Antibody Fv design against an Hpt domain-containing protein from Paucidesulfovibrio

Target sequence: MGQRVDFDPDALMQNLEYDRELLCELLQAYVEDAPIRLAALTSSVENDEPGGVVTAAHSLKGMSSVIRVNGLEQQALELEMAGRDGDMDKIRTLFSTFQHDLERVLVQAREYLATN

Starting Fv: VH: QVQLVQSGAEMKKPGSSVKVSCKASGGSLRVYRVDWVRQAPGQGLEWMGGIIQFLGAIKYAEKFQGRLTITADRATNTAYMELSSLRFEDTAIYYCARGNIFADPIAPIAYWGQGTLVTVSS VL: DIVMTQSPLSLPVTPGEPASISCRSNQSLLHEYEGLLLNWYLQRPGQSPQVLIYFASVRAPGVPDRFSGSGSGTDFTLKISRVEAEDVGVYYCMQSLEFPLTFGPGTKVDIK

The two are predicted to dock like this:
Amino acid sequence: MGQRVDFDPDALMQNLEYDRELLCELLQAYVEDAPIRLAALTSSVENDEPGGVVTAAHSLKGMSSVIRVNGLEQQALELEMAGRDGDMDKIRTLFSTFQHDLERVLVQAREYLATN
Amino acid sequence: QVQLVQSGAEMKKPGSSVKVSCKASGGSLRVYRVDWVRQAPGQGLEWMGGIIQFLGAIKYAEKFQGRLTITADRATNTAYMELSSLRFEDTAIYYCARGNIFADPIAPIAYWGQGTLVTVSS
Amino acid sequence: DIVMTQSPLSLPVTPGEPASISCRSNQSLLHEYEGLLLNWYLQRPGQSPQVLIYFASVRAPGVPDRFSGSGSGTDFTLKISRVEAEDVGVYYCMQSLEFPLTFGPGTKVDIK
Repeated sequence: MGQRVDFDPDALMQNLEYDRELLCELLQAYVEDAPIRLAALTSSVENDEPGGVVTAAHSLKGMSSVIRVNGLEQQALELEMAGRDGDMDKIRTLFSTFQHDLERVLVQAREYLATN
Repeated sequence: QVQLVQSGAEMKKPGSSVKVSCKASGGSLRVYRVDWVRQAPGQGLEWMGGIIQFLGAIKYAEKFQGRLTITADRATNTAYMELSSLRFEDTAIYYCARGNIFADPIAPIAYWGQGTLVTVSS
Repeated sequence: DIVMTQSPLSLPVTPGEPASISCRSNQSLLHEYEGLLLNWYLQRPGQSPQVLIYFASVRAPGVPDRFSGSGSGTDFTLKISRVEAEDVGVYYCMQSLEFPLTFGPGTKVDIK
């Protein structure tokens, strides 16, 4: 099976030069914004709207990059490209994995915020 | 939902300065682009400048370079603009606004404050 | 600076009928990765602007589906399929491709 996609707080902390307040602000923005964009992505997939997939996937790619989850960033890029191609079959295939991995990362991010 | 609440109306004389605040609730400003946009009476919208605090990124429209200072206070979740050497033509409603995608310098503007009327008169 | 224009500048409308507003830029607003960086706003009388459309064609949350956007490159259109009384106000397009961010001059939509 594919590689697990996880949130790595130590990697993000190092990248932010150990600024914990900034890390928590970024994670708080992520846990608030990413579910909204995932809902928009889900709706676009369900309604066969590749333009909506492009927009939502693009946003989620940027969010994943900022919190340093390279696996989600790469999956979002693939969704964005499939959306630009109008390839709804490829989009549905990519979406299932992306949704599961994003939801796991959200749980991990919320757990970090709860303990820090 | 993020809400942006600005400081109250100001009456100013030519040559003075004005500082307008923009306090957010329901979401952080530090990690989003915050813009200042003004609207003179009966006129359209004019972008003045913007800031993304956590990136240290500040941009000013050339017309305001040297007179406009955009700052922010992370402790109070508040952004500020200060416009100096005020002229009669600076009479306008000044809006703060926030982008909808964190850390994105070209994100669309999504949320607007209520506006602050600044009147410059003798 | 990217110059934005709109037509018409004034648009009297009859409730229940369609309306269309044009926006043009003096250079392409297509970003290789972001798409069309053209956004639409409505400012109702006495109110702050509110966003209607992102990326030329994506409705913002809560915006009724009677509003739609389209366009390519330098030419963009906002359509209202059936105008309602609450749709009066000034409509602005804005580009977010380059700083300074620039707005069109506005189209005032009013009831006949």

The site is mostly helical. The heavy chain covers a hydrophobic patch of target Leu22, Leu26, Ala29, Tyr30, Met63 and Val66, bordered by acidic Asp19, Glu21, Glu25 and Asp33. The light chain meets target Thr55, His58 and Arg84. All structures and binding outcomes here are computed predictions rather than assay results. Numbering is sequential along each chain, and each variant is built on and compared with the template, the best design so far.

Variant 1 changes light-chain Tyr33 to Asp, Glu34 to Arg and Val58 to Phe, and is predicted to be helpful. In CDR-L1, Asp33 trades backbone hydrogen bonds for a salt bridge with target Arg84, despite lying near acidic Glu80. Light-chain Arg34 keeps contact with target His58 and adds a backbone hydrogen bond to Thr55. In CDR-L2, the larger Phe58 reaches beyond target Thr55 to Ala40 and Gly52, whose small size probably leaves room for a ring. This becomes the template.

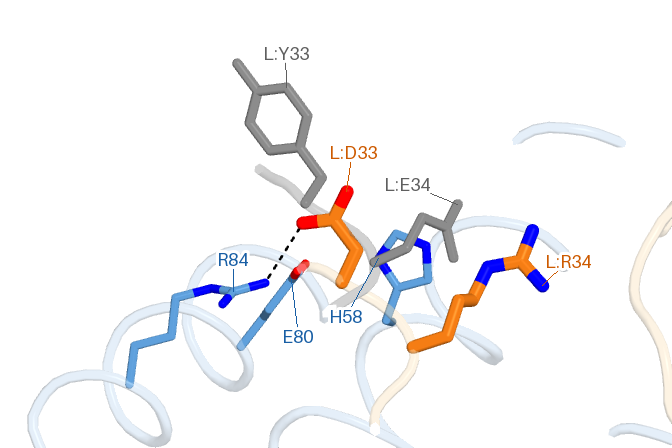
Light-chain Tyr33 to Asp and Glu34 to Arg, with old side chains gray, new ones orange, and target His58, Glu80 and Arg84 blue. These views use one predicted model apiece and draw its polar contacts as dashes; only those that persist from model to model count as bonds in the text.

Variant 2 combines heavy-chain Asn100 to Gln, Ile101 to Phe and Asp104 to Asn with light-chain Phe58 to Val. The set is predicted to be harmful. In CDR-H3, Phe101 gains target Asp33, Ile36 and Met63 in place of Arg37, but light-chain Val58 and Tyr54 lose their packing, which may outweigh that gain.

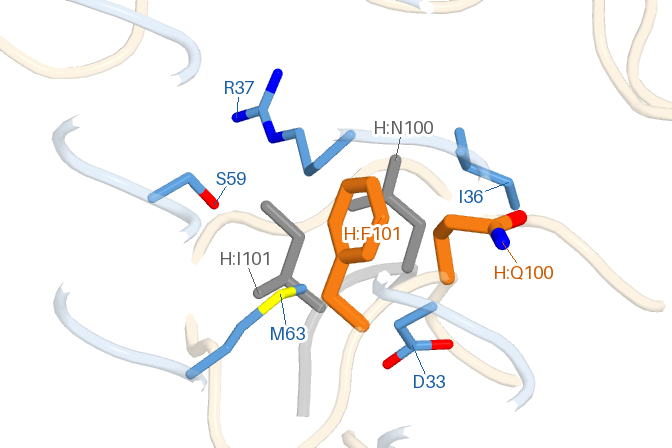
Heavy-chain Ile101 to Phe and Asn100 to Gln, with target Asp33, Ile36, Arg37 and Met63.

Variant 3, heavy-chain Ile101 to Val with light-chain Tyr54 to Arg and Pro61 to Val, is predicted to be very harmful. The original residues rest against target Arg37 or Ile36. No reliable binding pose emerges, so repulsion between the new arginine and target Arg37 is only a possibility.

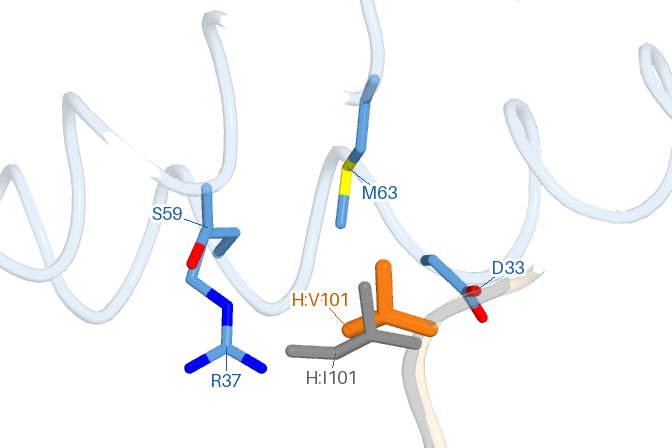
Heavy-chain Ile101 to Val overlaid on the template's pose, with target Asp33, Arg37 and Met63.

In variant 4, light-chain Gly35 to Tyr and Phe55 to Leu are predicted to be harmful. The tyrosine hydrogen bonds to target Lys61 and Glu80, but the leucine gives up packing on target Thr55. Light-chain Arg34 also approaches the like charge of target Lys61, and heavy-chain packing on target Asp33 loosens.

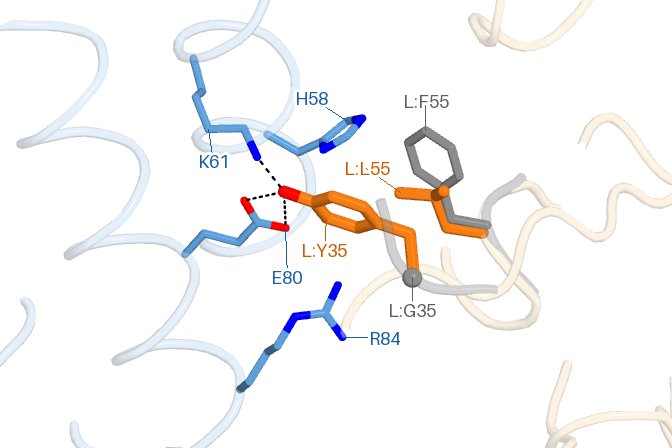
Light-chain Gly35 to Tyr and Phe55 to Leu near target His58, Lys61 and Glu80, with the template overlaid on the new pose.

Variant 5 carries heavy-chain Arg30 to Lys, Tyr32 to Gly and Ile101 to Asn, plus light-chain Phe58 to Trp, and is predicted to be strongly harmful. The Fv cannot be placed with confidence. One plausible cause is that glycine cannot replace the tyrosine's packing on target Ala29 or its hydrogen bond to Asp33.

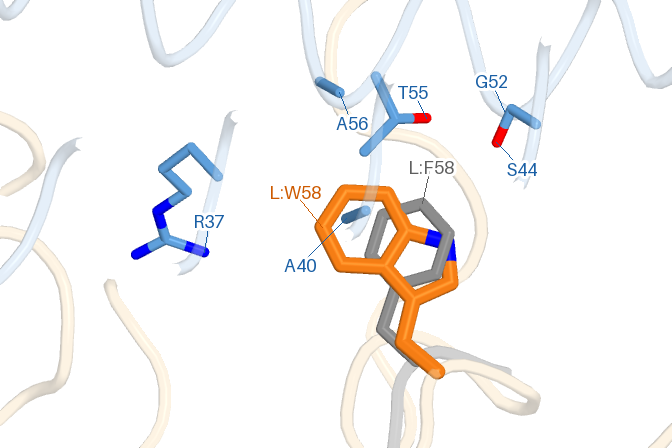
Light-chain Phe58 to Trp, with target Ala40, Gly52 and Thr55.

For variant 6, heavy-chain Asn100 to Thr with light-chain Arg34 to Asp and Phe58 to Val, the predicted effect is very harmful. The threonine only grazes target Arg37, while the shorter light-chain residues give up most of their contact with target Ala40, Gly52, Thr55 and His58.

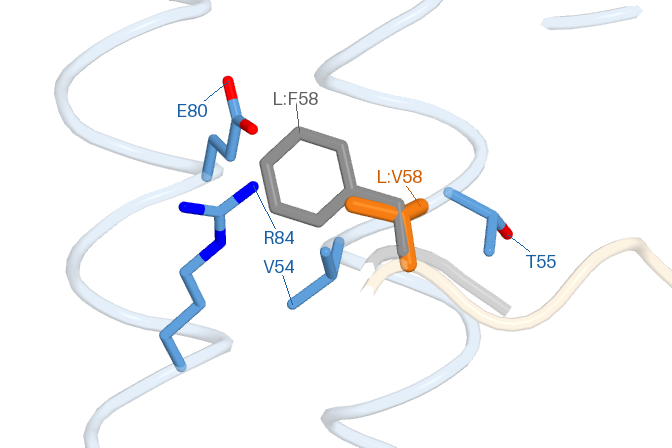
Light-chain Phe58 to Val, with target Val54 and Thr55 and the template overlaid on the new pose.

Variant 7 changes heavy-chain Asn100 to Asp and light-chain Asp33 to Tyr, Gly35 to Phe and Phe58 to Tyr. It is predicted to be markedly harmful. Heavy-chain Asp100 pairs with target Arg37 and light-chain Phe35 adds packing. These gains apparently cannot offset losing the salt bridge to target Arg84 and most of the packing at light-chain position 58.

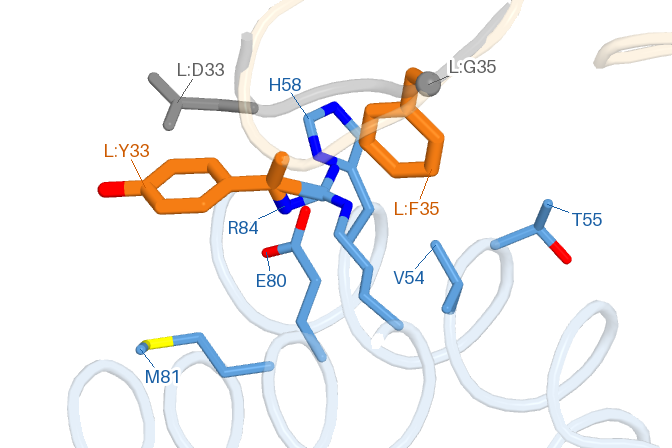
Light-chain Asp33 to Tyr and Gly35 to Phe near target Thr55, His58 and Arg84, with the template overlaid on the new pose.

Variant 8, heavy-chain Arg30 to Tyr with light-chain Ser96 to Asp, is predicted to be helpful. The CDR-H1 tyrosine lies against target Leu22 and Glu25, giving up salt bridges to Asp19 and Glu25. Elsewhere, heavy-chain Arg98 gains one with target Glu32. Light-chain position 96 makes no lasting contact before or after, so its share is unclear. Both mutations are kept.

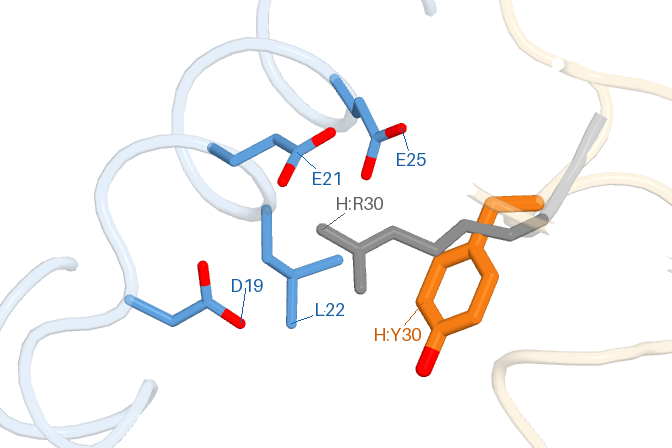
Heavy-chain Arg30 to Tyr, with target Asp19, Leu22 and Glu25.

In variant 9, light-chain Arg34 to Glu and Phe58 to Val are predicted to be very harmful. The glutamate still contacts target His58, but the valine merely brushes Thr55 on a surface the ring had covered. Light-chain Tyr54 also loses target Arg37.

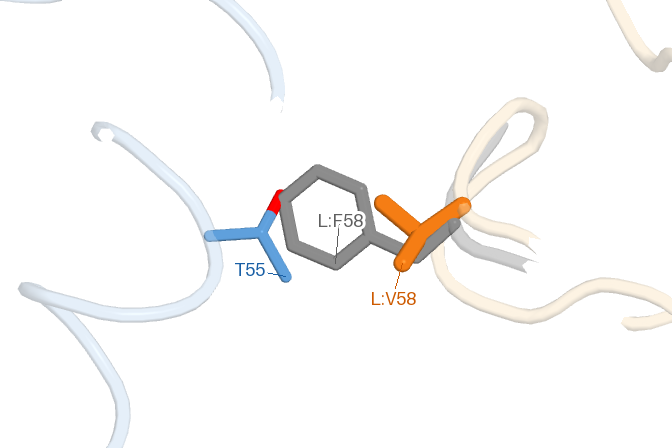
Light-chain Phe58 to Val near target Thr55, with the template overlaid on the new pose.

Variant 10 joins heavy-chain Ser28 to Ile, Tyr32 to His and Ile101 to Arg with light-chain Pro61 to Thr, and is predicted to be severely harmful. It yields no dependable pose. The mutations may disrupt hydrogen bonds to target Glu25 and Asp33 while placing positive charge beside target Arg37.

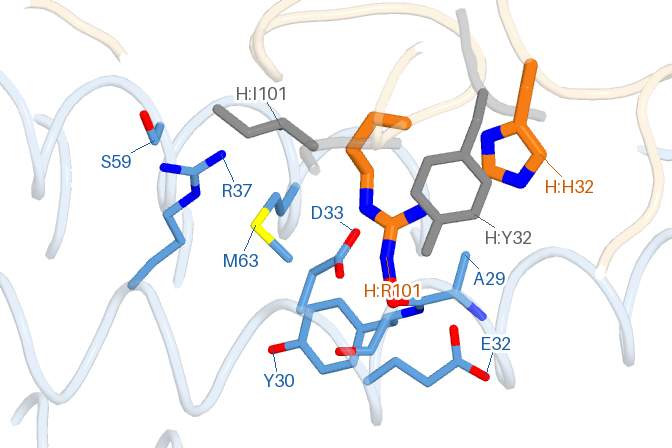
Heavy-chain Ile101 to Arg and Tyr32 to His, with target Ala29, Asp33, Arg37 and Met63.

Variant 11 changes heavy-chain Asn100 to Leu and Ile101 to Phe, a pair predicted to be helpful. The leucine exchanges hydrogen bonds to target Arg37 for packing on Ile36, and the ring spans target Asp33, Ile36 and Arg37. Broader nonpolar contact seems to repay the lost bonds. Both mutations enter the template.

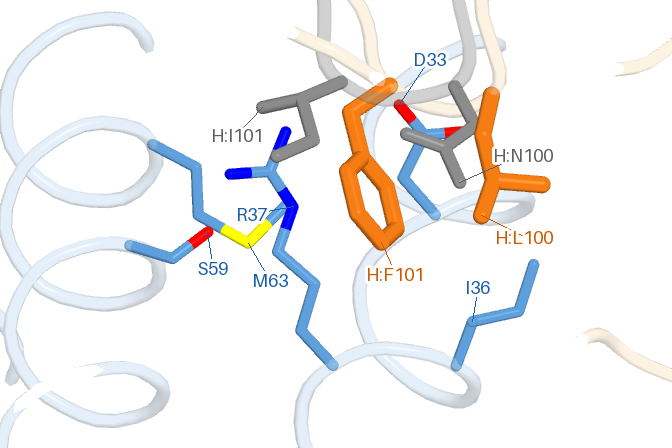
Heavy-chain Ile101 to Phe and Asn100 to Leu, with target Asp33, Ile36 and Arg37.

Variant 12, with heavy-chain Ser28 to Asp, Tyr32 to Gly, Phe101 to Gly and Phe102 to Leu, is predicted to be very harmful. Its placement is uncertain, probably because the rings covering the center of the site are gone. The aspartate may also repel target Glu25, the serine's former partner.

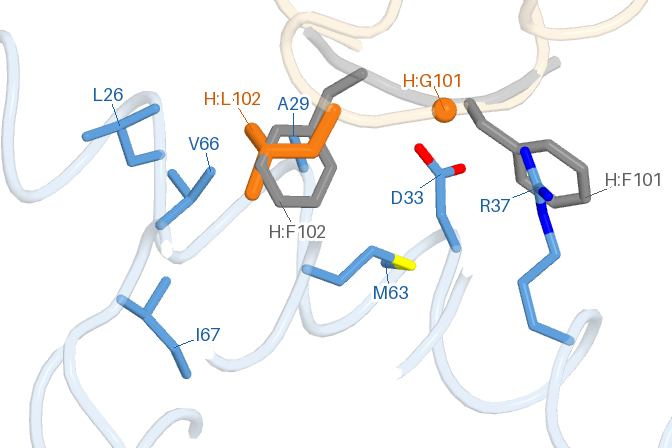
Heavy-chain Phe102 to Leu and Phe101 to Gly, with target Leu26, Asp33, Met63 and Val66.

In variant 13, heavy-chain Tyr30 to His and Leu100 to Arg accompany light-chain Phe58 to Val. Together they are predicted to be strongly harmful. The arginine still reaches target Ile36, but the histidine loses target Leu22 and the valine loses target Ala40 and Thr55. The salt bridge to target Glu32 also goes.

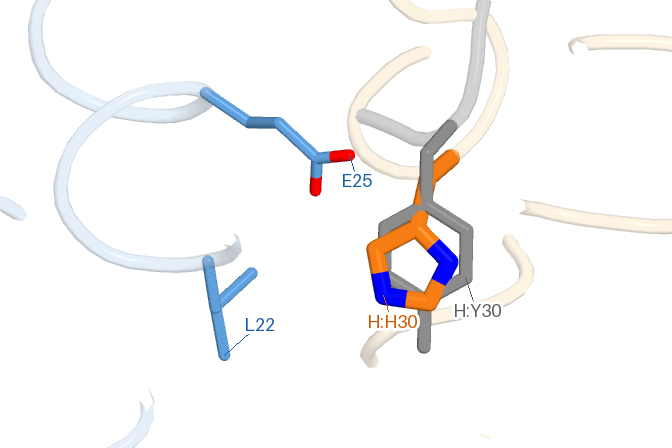
Heavy-chain Tyr30 to His, with target Leu22 and Glu25.

Variant 14 carries heavy-chain Ile52 to Leu, Ala57 to Ile and Gly99 to Ala, plus light-chain Leu36 to Asn, and is predicted to be helpful. None of these positions steadily touches the target, so the effect is presumably indirect, perhaps through loop shape. Heavy-chain Phe101 gains target Met63 and light-chain Tyr54 engages target Arg37, while heavy-chain Leu100 loosens from target Ile36. The mutations are carried forward.

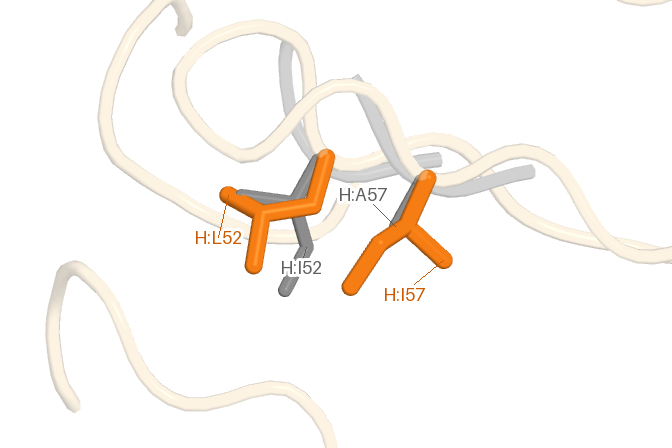
Heavy-chain Ile52 to Leu and Ala57 to Ile, with no target residue near enough to draw.

Variant 15, heavy-chain Phe54 to Leu with light-chain Arg34 to Glu, is predicted to be harmless, leaving binding about the same. The CDR-H2 leucine keeps target Leu22 but loses Leu26. The glutamate hydrogen bonds to target His58, which the arginine now only skims, and this may compensate. The template is unchanged.

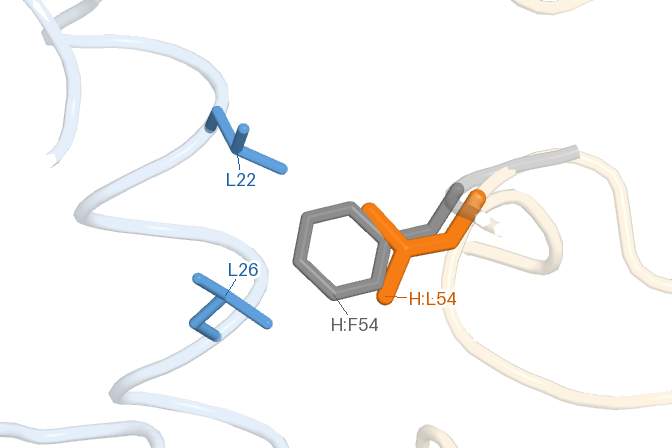
Heavy-chain Phe54 to Leu, with target Leu22 and Leu26.

Variant 16 changes heavy-chain Tyr32 to Thr and Leu100 to Phe, and is predicted to be harmful. The new ring meets target Ile36, but threonine appears too short to reproduce the tyrosine's contacts with target Ala29 and Asp33.

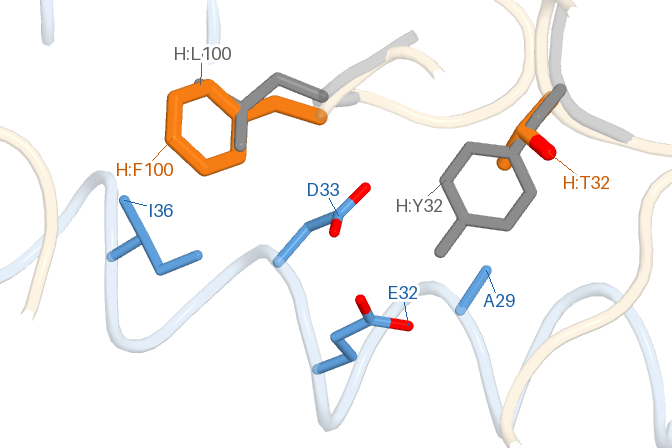
Heavy-chain Tyr32 to Thr and Leu100 to Phe, with target Ala29, Asp33 and Ile36.

The best design is variant 14, which has a confidently modelled interface and is predicted to be far better than the start: VH: QVQLVQSGAEMKKPGSSVKVSCKASGGSLYVYRVDWVRQAPGQGLEWMGGILQFLGIIKYAEKFQGRLTITADRATNTAYMELSSLRFEDTAIYYCARALFFADPIAPIAYWGQGTLVTVSS VL: DIVMTQSPLSLPVTPGEPASISCRSNQSLLHEDRGNLLNWYLQRPGQSPQVLIYFASFRAPGVPDRFSGSGSGTDFTLKISRVEAEDVGVYYCMQDLEFPLTFGPGTKVDIK

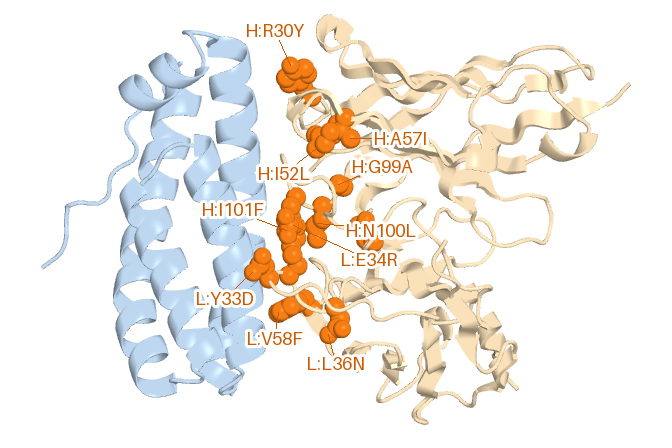
The final complex, with the target pale blue, the Fv pale orange and side chains that differ from the start as orange spheres.

The predictions favor an aromatic heavy-chain core, although no mutation is tested alone. Heavy-chain Phe102 covers the hydrophobic patch, Phe101 extends to target Ile36 and Arg37, and heavy-chain Tyr32 offers target Asp33 both a ring and a hydroxyl. Near target Leu22, heavy-chain position 30 suits tyrosine and position 54 appears to accept phenylalanine or leucine. On the light chain, the favored residues are Phe58 against target Ala40 and framework Tyr54 against target Arg37. Complementary charges line the rim: light-chain Asp33 faces target Arg84, and heavy-chain Arg74 and Arg98 face the target's acidic edge.

The predictions argue against shrinking the central rings, replacing light-chain Phe58, or putting a polar or charged side chain at heavy-chain position 101. Extra contacts, such as those from a bulky light-chain residue 35, are not expected to help when established packing is lost along the way.